Replacements in an antibody Fv against a bacterial DUF2188 domain-containing protein

The target is a DUF2188 domain-containing protein from bacteria: MGKNQHIVPQGDRWGVKGEGNSKCTSLHDTQKEAIDAGRDIAQNQQSELLIHGADGKIREKNSYGNDPFPPRG

The starting Fv, with its heavy chain (HC) and light chain (LC) each numbered sequentially: VH: QVQLVQSGAEVKKPGSSVKVSCKASGYSFTKSAISWVRQAPGQGLEYLGIISLSLDFANYNEKFKGRVTITADKSTSTAYMELSSLRSEDTAVYYCARQPQDEENLEELKQVWGQGTMVTVSS VL: DVVMTQSPLSLPVTLGQPASISCRSSQSLLFGNGPVELYWFQQRPGQSPRRLIYEGSNRESGVPDRFSGSGSGTDFTLKISRVEAEDVGVYYCMQDIAPPVTFGQGTKLEIK

Predicted complex (target, then binder):
Amino acid sequence: MGKNQHIVPQGDRWGVKGEGNSKCTSLHDTQKEAIDAGRDIAQNQQSELLIHGADGKIREKNSYGNDPFPPRG
Amino acid sequence: QVQLVQSGAEVKKPGSSVKVSCKASGYSFTKSAISWVRQAPGQGLEYLGIISLSLDFANYNEKFKGRVTITADKSTSTAYMELSSLRSEDTAVYYCARQPQDEENLEELKQVWGQGTMVTVSS
Amino acid sequence: DVVMTQSPLSLPVTLGQPASISCRSSQSLLFGNGPVELYWFQQRPGQSPRRLIYEGSNRESGVPDRFSGSGSGTDFTLKISRVEAEDVGVYYCMQDIAPPVTFGQGTKLEIK
Repeated sequence: MGKNQHIVPQGDRWGVKGEGNSKCTSLHDTQKEAIDAGRDIAQNQQSELLIHGADGKIREKNSYGNDPFPPRG
Repeated sequence: QVQLVQSGAEVKKPGSSVKVSCKASGYSFTKSAISWVRQAPGQGLEYLGIISLSLDFANYNEKFKGRVTITADKSTSTAYMELSSLRSEDTAVYYCARQPQDEENLEELKQVWGQGTMVTVSS
Repeated sequence: DVVMTQSPLSLPVTLGQPASISCRSSQSLLFGNGPVELYWFQQRPGQSPRRLIYEGSNRESGVPDRFSGSGSGTDFTLKISRVEAEDVGVYYCMQDIAPPVTFGQGTKLEIK
């Protein structure tokens, strides 16, 4: 299992931040772009994606982990 | 009881700095973000920034770039907002407010505000 | 910055009558298919602000049901079905969709 991924405000933009990391992995102009990038990471690592609002509130959590029988493909 | 208790009123001269404290009790401090908002006399609300205790980062309103610093001491459950290079326009009541960030419980929890700290900047 | 524009800025109301406050944002506050990122706050005289409505239409715990929020996209309304004396204060809308967080100018509700 990999690190949970957080979509956080970063200046006037949005960052993808691995839990426990001091810096964002990437910065994006829109939250949608950050979410798409963070989802790819969380899916690959079978971890969770936590999406924050501009005020820091966690507004959504999506789980991709702990599936012992992943789909073939 | 969830409470945010802020430090007392301050009178400051232009060019100096002020540091306002916000002590939290009644909840898990590290599962939260603390936001800071100010209100000049007779004016509306203006957002300063946040500190996320769950992720150990801060973000600021770019309007205050370089002048505002938000920190926390987890051992005392206290957040701090420091504003430097004070001007008369910085005269305001400064509020802290809790934003819950419990990754395991996302139910909408009641937002809680501190009582406010009046900062007066005058020569 | 997302600009939040409230109207009216001053709202005198007779006790027991309805009140309505408008808030318009300079961009959509919709988060995907989810709730709107629009919030309403009340500040009674001499008090800290308190949140009344979150995500467009949900009442905060302890807020009377005479308060309701509605709207979508860029146009939002806070309604008080029957104004009581304790409702005097200033009301603010706030957006959480894009940094920095921004508030409307405020609407001062008074009993006439």

Nothing here is measured: the structures are predicted, and each outcome comes from comparing modelled interfaces.

1. Problem: With the starting Fv as the reference, what does LC D96->L in CDR-L3 do? Solution: Computed binding goes down, and the reference stays. The aspartate's backbone hydrogen-bonds to target A54 and R59, and the residue rests against target A54 and D55, despite sharing the latter's charge. Leucine would remove that repulsion, but the variant cannot be placed reliably on the target, so contacts do not explain the loss.

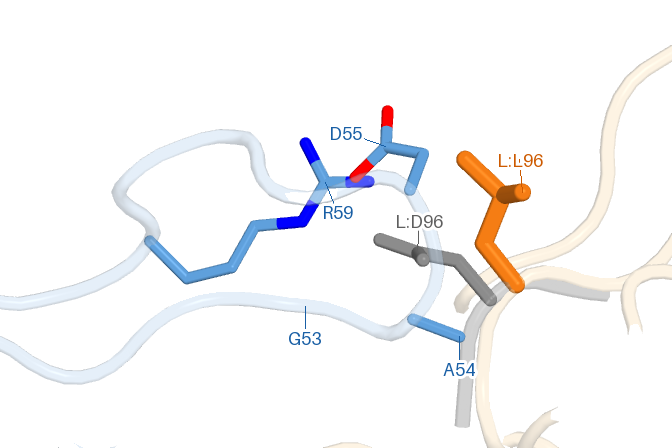
LC D96->L, with the old side chain gray, the new one orange, and target G53, A54, D55 and R59 blue. Each close-up shows one of several predicted models, with close polar atoms joined by dashes; the discussion ignores those that don't recur across predictions.

2. Problem: What follows from shortening an acidic side chain in CDR-H3 with HC E104->D? Solution: Predicted affinity is about the same, so the reference is kept. The glutamate has no lasting contact, and the aspartate only grazes target K61. Elsewhere, HC L55 gains contact with target H52. Position 104 appears peripheral enough for either acid to serve.

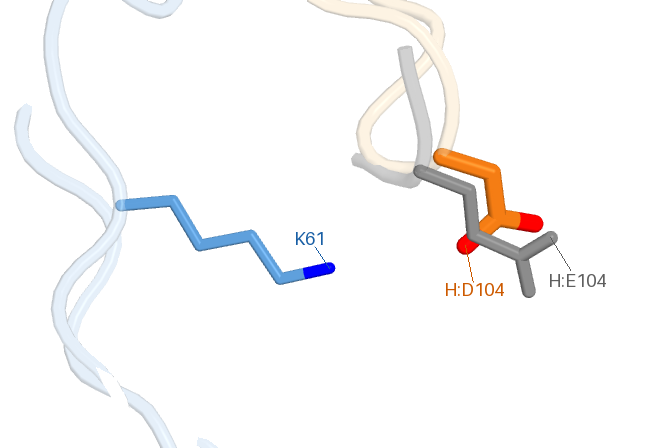
HC E104->D beside target K61.

3. Problem: How does the Fv fare with LC A98->S and LC V101->A together in CDR-L3? Solution: It underperforms in silico, and both are dropped. LC A98 only brushes target W14 and A54, whereas LC V101 sits against target A54 and D55. The variant has no dependable modelled placement. Losing nonpolar surface may loosen this patch, but neither replacement can be blamed separately.

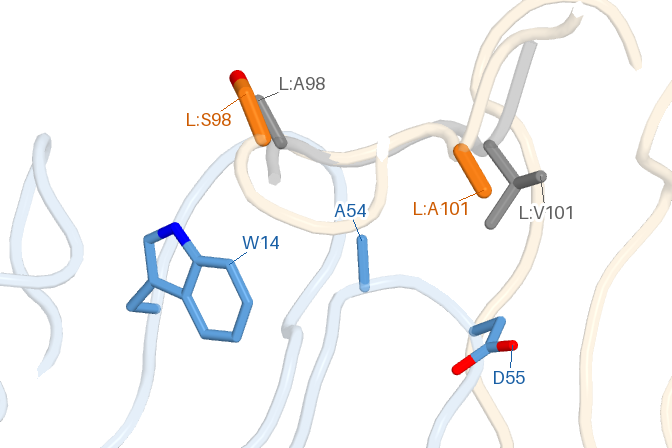
LC A98->S and LC V101->A with target W14, A54 and D55.

4. Problem: What is the effect of HC S52->I in CDR-H2? Solution: Predicted affinity is much higher, and this variant becomes the reference. Serine makes no steady contact, while isoleucine packs against target H52 and G56, probably filling space that the small polar side chain leaves open. Nearby, HC F57 gains contact with target Q10 and K17. HC L55 loses its backbone hydrogen bond to target K17, and HC E103 leaves target L50 and the like-charged E19.

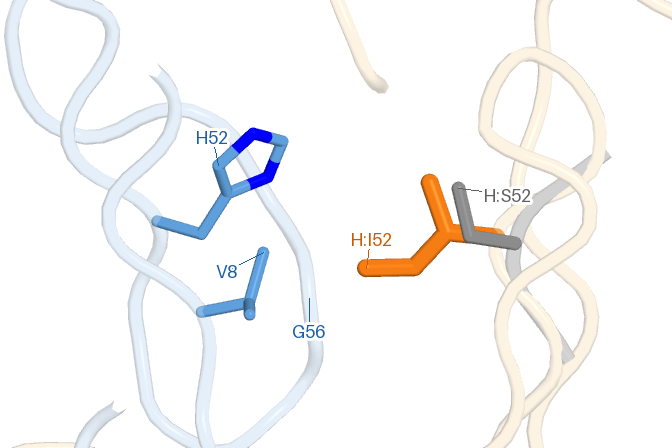
HC S52->I with target V8, H52 and G56.

5. Problem: Does lengthening the acid through LC D96->E make a difference? Solution: Computed binding is essentially unchanged, and the reference keeps aspartate. Glutamate preserves the backbone bonds to target A54 and R59, adding a hydrogen bond to the A54 backbone and a salt bridge with R59. It still lies beside negative target D55, and the cost of ordering a longer side chain may offset the additions.

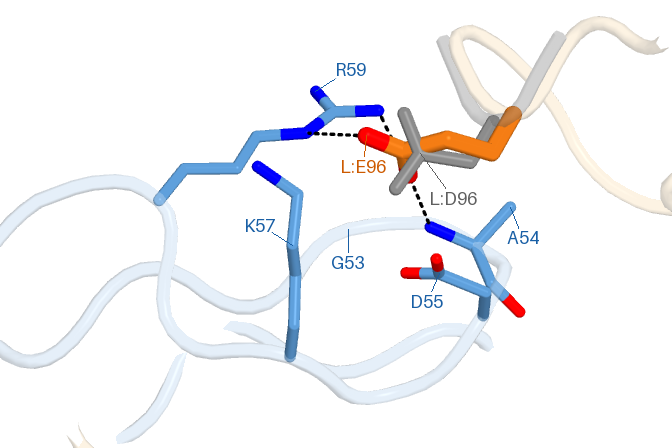
LC D96->E among target A54, D55, K57 and R59.

6. Problem: What happens when LC D96->R reverses the charge there? Solution: It is predicted to impair binding severely and is discarded. Aspartate lies against target D55 and bonds through its backbone to target A54 and R59, while the arginine variant yields no trustworthy arrangement. Arginine could in principle pair with D55, but its bulk and the nearby positive R59 plausibly count against it.

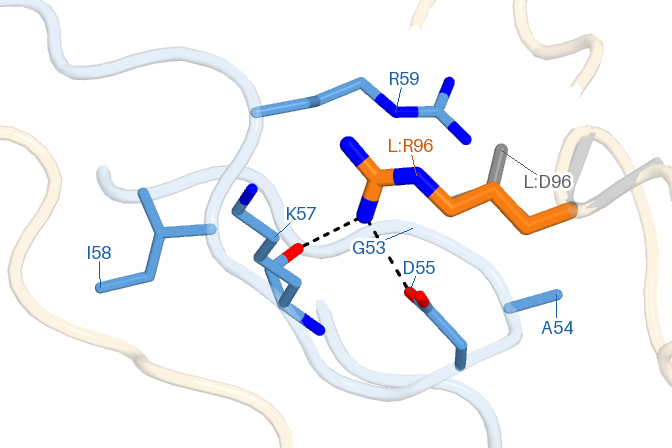
LC D96->R near target A54, D55, K57 and R59.

7. Problem: What comes of combining HC I52->P and HC L55->S in CDR-H2? Solution: Computed binding goes down sharply, so the reference stands. HC I52 normally meets target H52 and G56, and HC L55 leans on target H6. The variant's position on the target is uncertain. Proline may distort the loop and serine offers less nonpolar surface, but this trial cannot separate their effects.

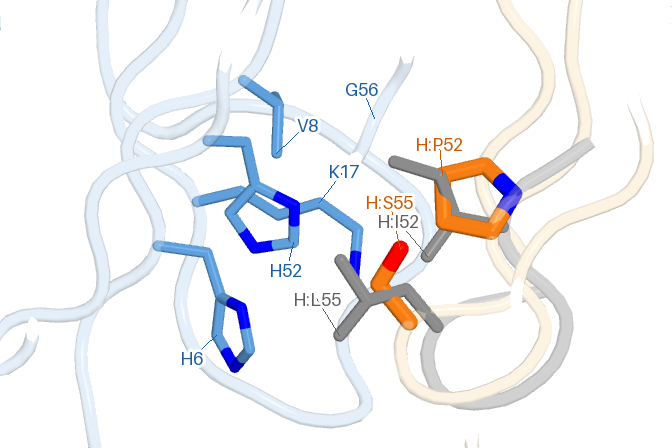
HC I52->P and HC L55->S with target H6, V8, K17, H52 and G56.

8. Problem: How does a neutral amide, LC D96->Q, compare with the acid? Solution: The variant is expected to be a weaker binder and is set aside. Glutamine retains the backbone bonds to target A54 and R59, packs against target A54 and D55, and hydrogen-bonds to the D55 backbone. The charge repulsion disappears, but so does a salt bridge between LC E37 and target K57, which may outweigh the local gains.

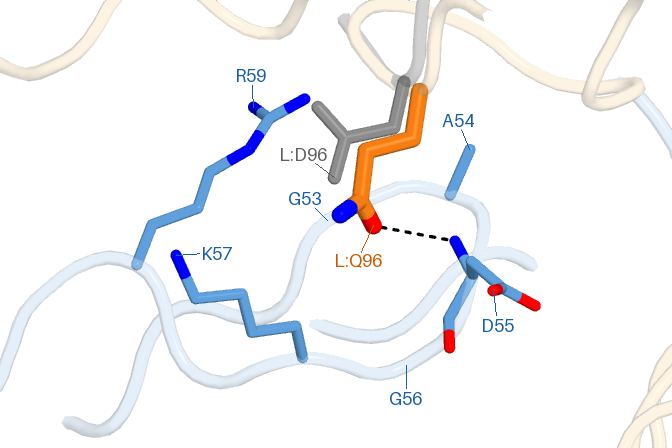
LC D96->Q alongside target A54, D55, K57 and R59.

9. Problem: What does HC A33->I do in CDR-H1? Solution: It is predicted to improve binding, and it joins HC I52 in the reference. Alanine has no consistent contact, whereas isoleucine reaches target G56 and K57. HC Q99 gains a hydrogen bond to target D55, and HC Q101 gains packing and a backbone-to-backbone bond with target I58, although LC E37 loses its salt bridge to target K57. The larger nonpolar side chain probably helps seat this target loop against the HC.

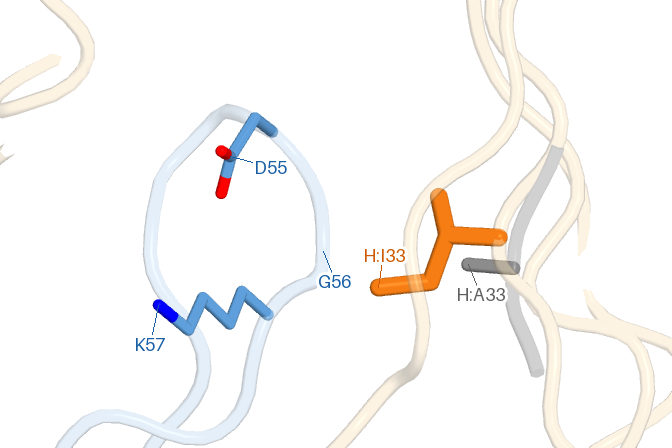
HC A33->I facing target D55, G56 and K57.

10. Problem: What changes when HC I33->V trims that side chain? Solution: The variant performs about equally in silico, and isoleucine remains. Valine keeps the contact with target G56 but no longer reaches target K57. This suggests that covering the glycine, whose backbone has no side chain to shield it, matters more here than touching the lysine.

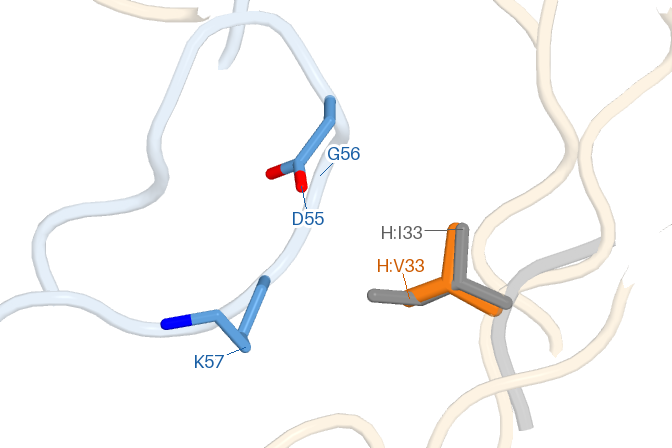
HC I33->V facing target D55, G56 and K57.

11. Problem: How do LC Y39->H in CDR-L1 and LC P99->G in CDR-L3 act together? Solution: Predicted affinity is lower, and neither is kept. In this setting, neither tyrosine nor histidine at LC 39 holds a steady contact. LC P99 nestles against target P9, D12, W14 and A54, while glycine merely skims target G11, D12 and A54. Lost proline packing is a likely cause, though the pair alone cannot establish that.

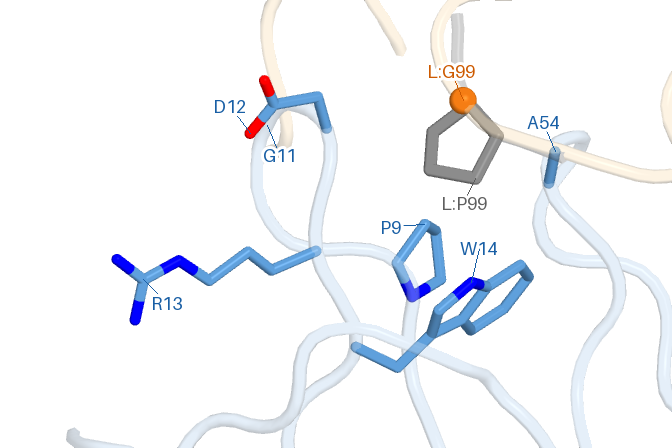
LC P99->G with target P9, G11, D12, W14 and A54.

12. Problem: What is the result of introducing an aromatic ring with HC I52->Y? Solution: The variant underperforms badly in silico, leaving the reference as it is. Tyrosine still meets target H52 and G56 and also reaches target V8. LC D96 gains contact with target G53, while HC I33 loses target K57. These shifts do not readily explain so large a drop; the rigid ring may fit the space less well than isoleucine.

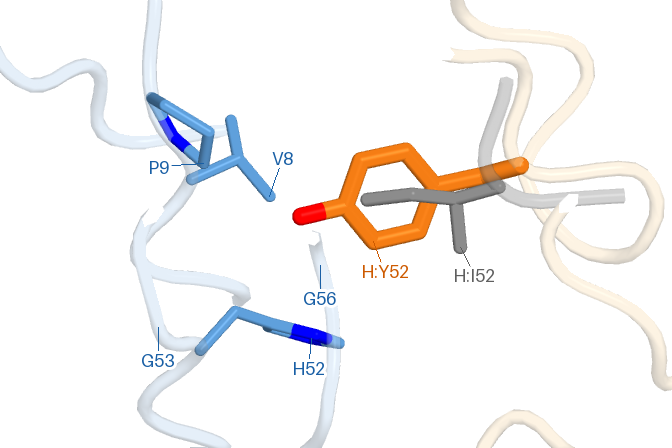
HC I52->Y among target V8, H52, G53 and G56.

13. Problem: And what does tyrosine do in CDR-L3, as LC P99->Y? Solution: Predicted affinity is much lower, so proline stays. Tyrosine keeps the packing against target P9 and A54 but gives up target D12 and W14, while LC F31 picks up target Q31. Proline's compact ring and restricted backbone probably match this surface in a way that a large aromatic cannot.

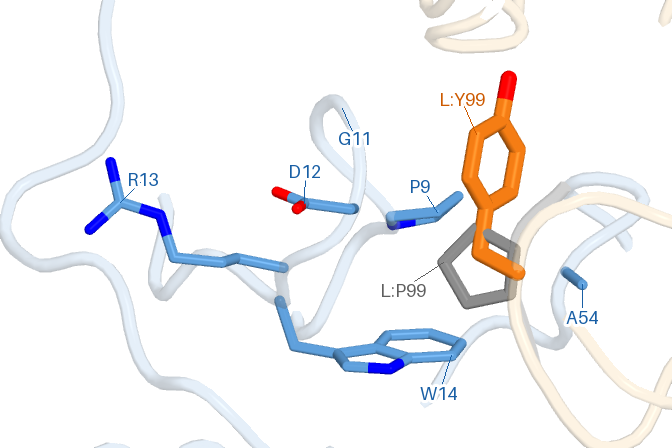
LC P99->Y beside target P9, D12, W14 and A54.

14. Problem: What does LC P99->G do on its own? Solution: Computed binding goes down steeply, and the replacement is rejected. Close packing against target P9, D12, W14 and A54 gives way to glancing contact with target G11, D12 and A54. Glycine removes the ring and probably loosens the loop. The loss is milder alongside LC Y39->H in trial 11, a difference the contacts do not explain.

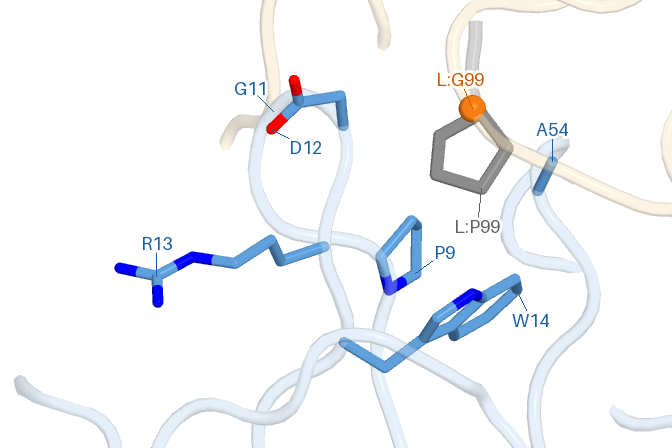
LC P99->G near target P9, G11, D12, W14 and A54.

15. Problem: How does the neighbouring position respond to LC A98->W? Solution: This variant is expected to be a far weaker binder and is not carried forward. Alanine lightly touches target W14 and A54, and tryptophan, for all its size, only grazes A54. LC F31 again gains target Q31. The indole apparently finds nowhere to settle and may disturb the loop that presents LC P99.

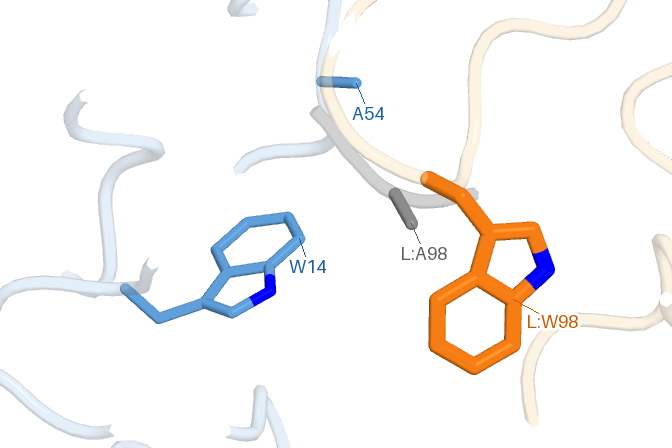
LC A98->W with target W14 and A54.

16. Problem: What happens when HC E103->Y in CDR-H3 is paired with LC D96->A? Solution: Computed binding goes up, and both enter the reference. HC 103 trades a salt bridge with target K57 for packing against that lysine. LC A96 keeps the backbone bond to target A54 and the contact with target D55, sheds the repelling charge, and regains a backbone bond to target R59. LC F31 gains target I35, and LC E37 recovers its salt bridge to target K57 while coming near the like-charged D55. Aromatic packing and relief of repulsion may both help, but neither replacement is tested alone.

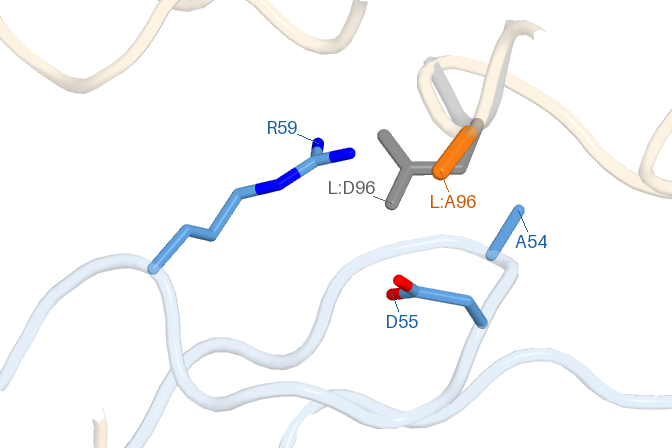
LC D96->A with target A54, D55 and R59.

17. Problem: What is the effect of a small branched side chain, LC A98->V? Solution: Predicted affinity stays about level, and the reference keeps alanine. Valine brushes target W14 and A54 as alanine does, and adds a faint touch of target R59. The position seems to accept modest growth without gaining useful packing.

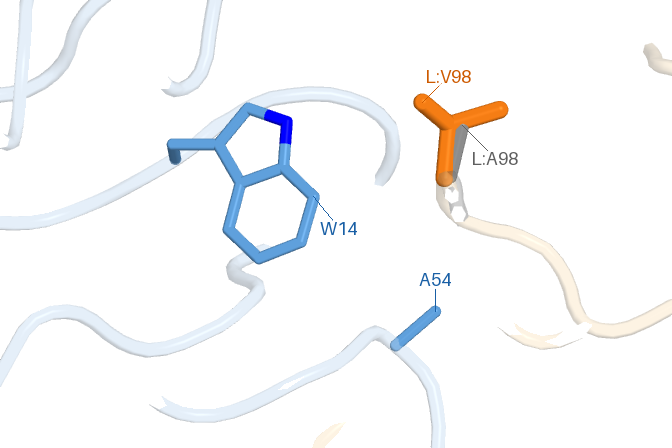
LC A98->V with target W14 and A54.

The best design overall comes from trial 16. It carries HC A33->I, HC S52->I, HC E103->Y and LC D96->A, has a confidently modelled interface, and far outperforms the starting Fv in silico.

Its sequence is: VH: QVQLVQSGAEVKKPGSSVKVSCKASGYSFTKSIISWVRQAPGQGLEYLGIIILSLDFANYNEKFKGRVTITADKSTSTAYMELSSLRSEDTAVYYCARQPQDYENLEELKQVWGQGTMVTVSS VL: DVVMTQSPLSLPVTLGQPASISCRSSQSLLFGNGPVELYWFQQRPGQSPRRLIYEGSNRESGVPDRFSGSGSGTDFTLKISRVEAEDVGVYYCMQAIAPPVTFGQGTKLEIK

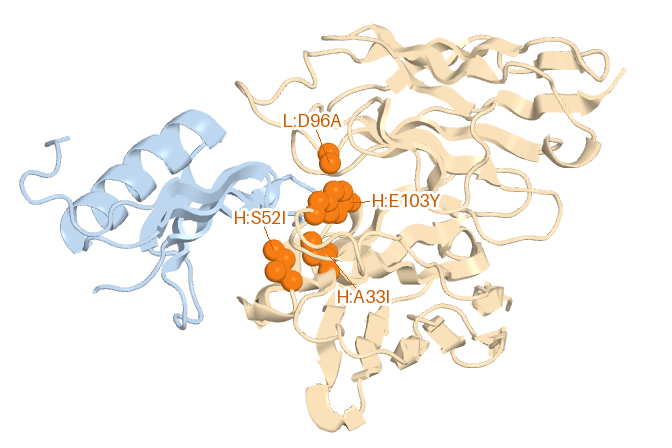
The whole final complex, with the target pale blue, the binder pale orange and the side chains that differ from the start as orange spheres.

The predictions favor a binder that surrounds the target stretch from H52 to R59 with both chains. On the HC, this calls for medium-sized aliphatic side chains: isoleucine at 52 against target H52 and G56, and isoleucine or valine at 33 over G56. HC I50 and Q99 meet target D55, and HC Q101 bonds to the backbone of target I58. HC L55, F57 and N59 extend the interface over target H6, V8, P9 and Q10.

On the LC, the predictions favor proline at 99 against target P9, D12, W14 and A54, with a small residue such as alanine or valine at 98. LC 96 hydrogen-bonds through its backbone. Aspartate and glutamate fare alike there, and alanine is favored in combination with HC Y103. In the final model, the acidic LC E37 and E55 pair with target K57, LC E37 also pairs with target R59, and LC F31 covers target I35, I51, R59 and E60, although no trial varies these binder residues.

The predictions disfavor tyrosine or serine at HC 52, glycine or tyrosine at LC 99, tryptophan at LC 98, and leucine, glutamine or especially arginine at LC 96. They also count against pairing HC P52 with HC S55, or LC S98 with LC A101. Across this site, side chains that fit the available space appear to serve better than those that simply add bulk.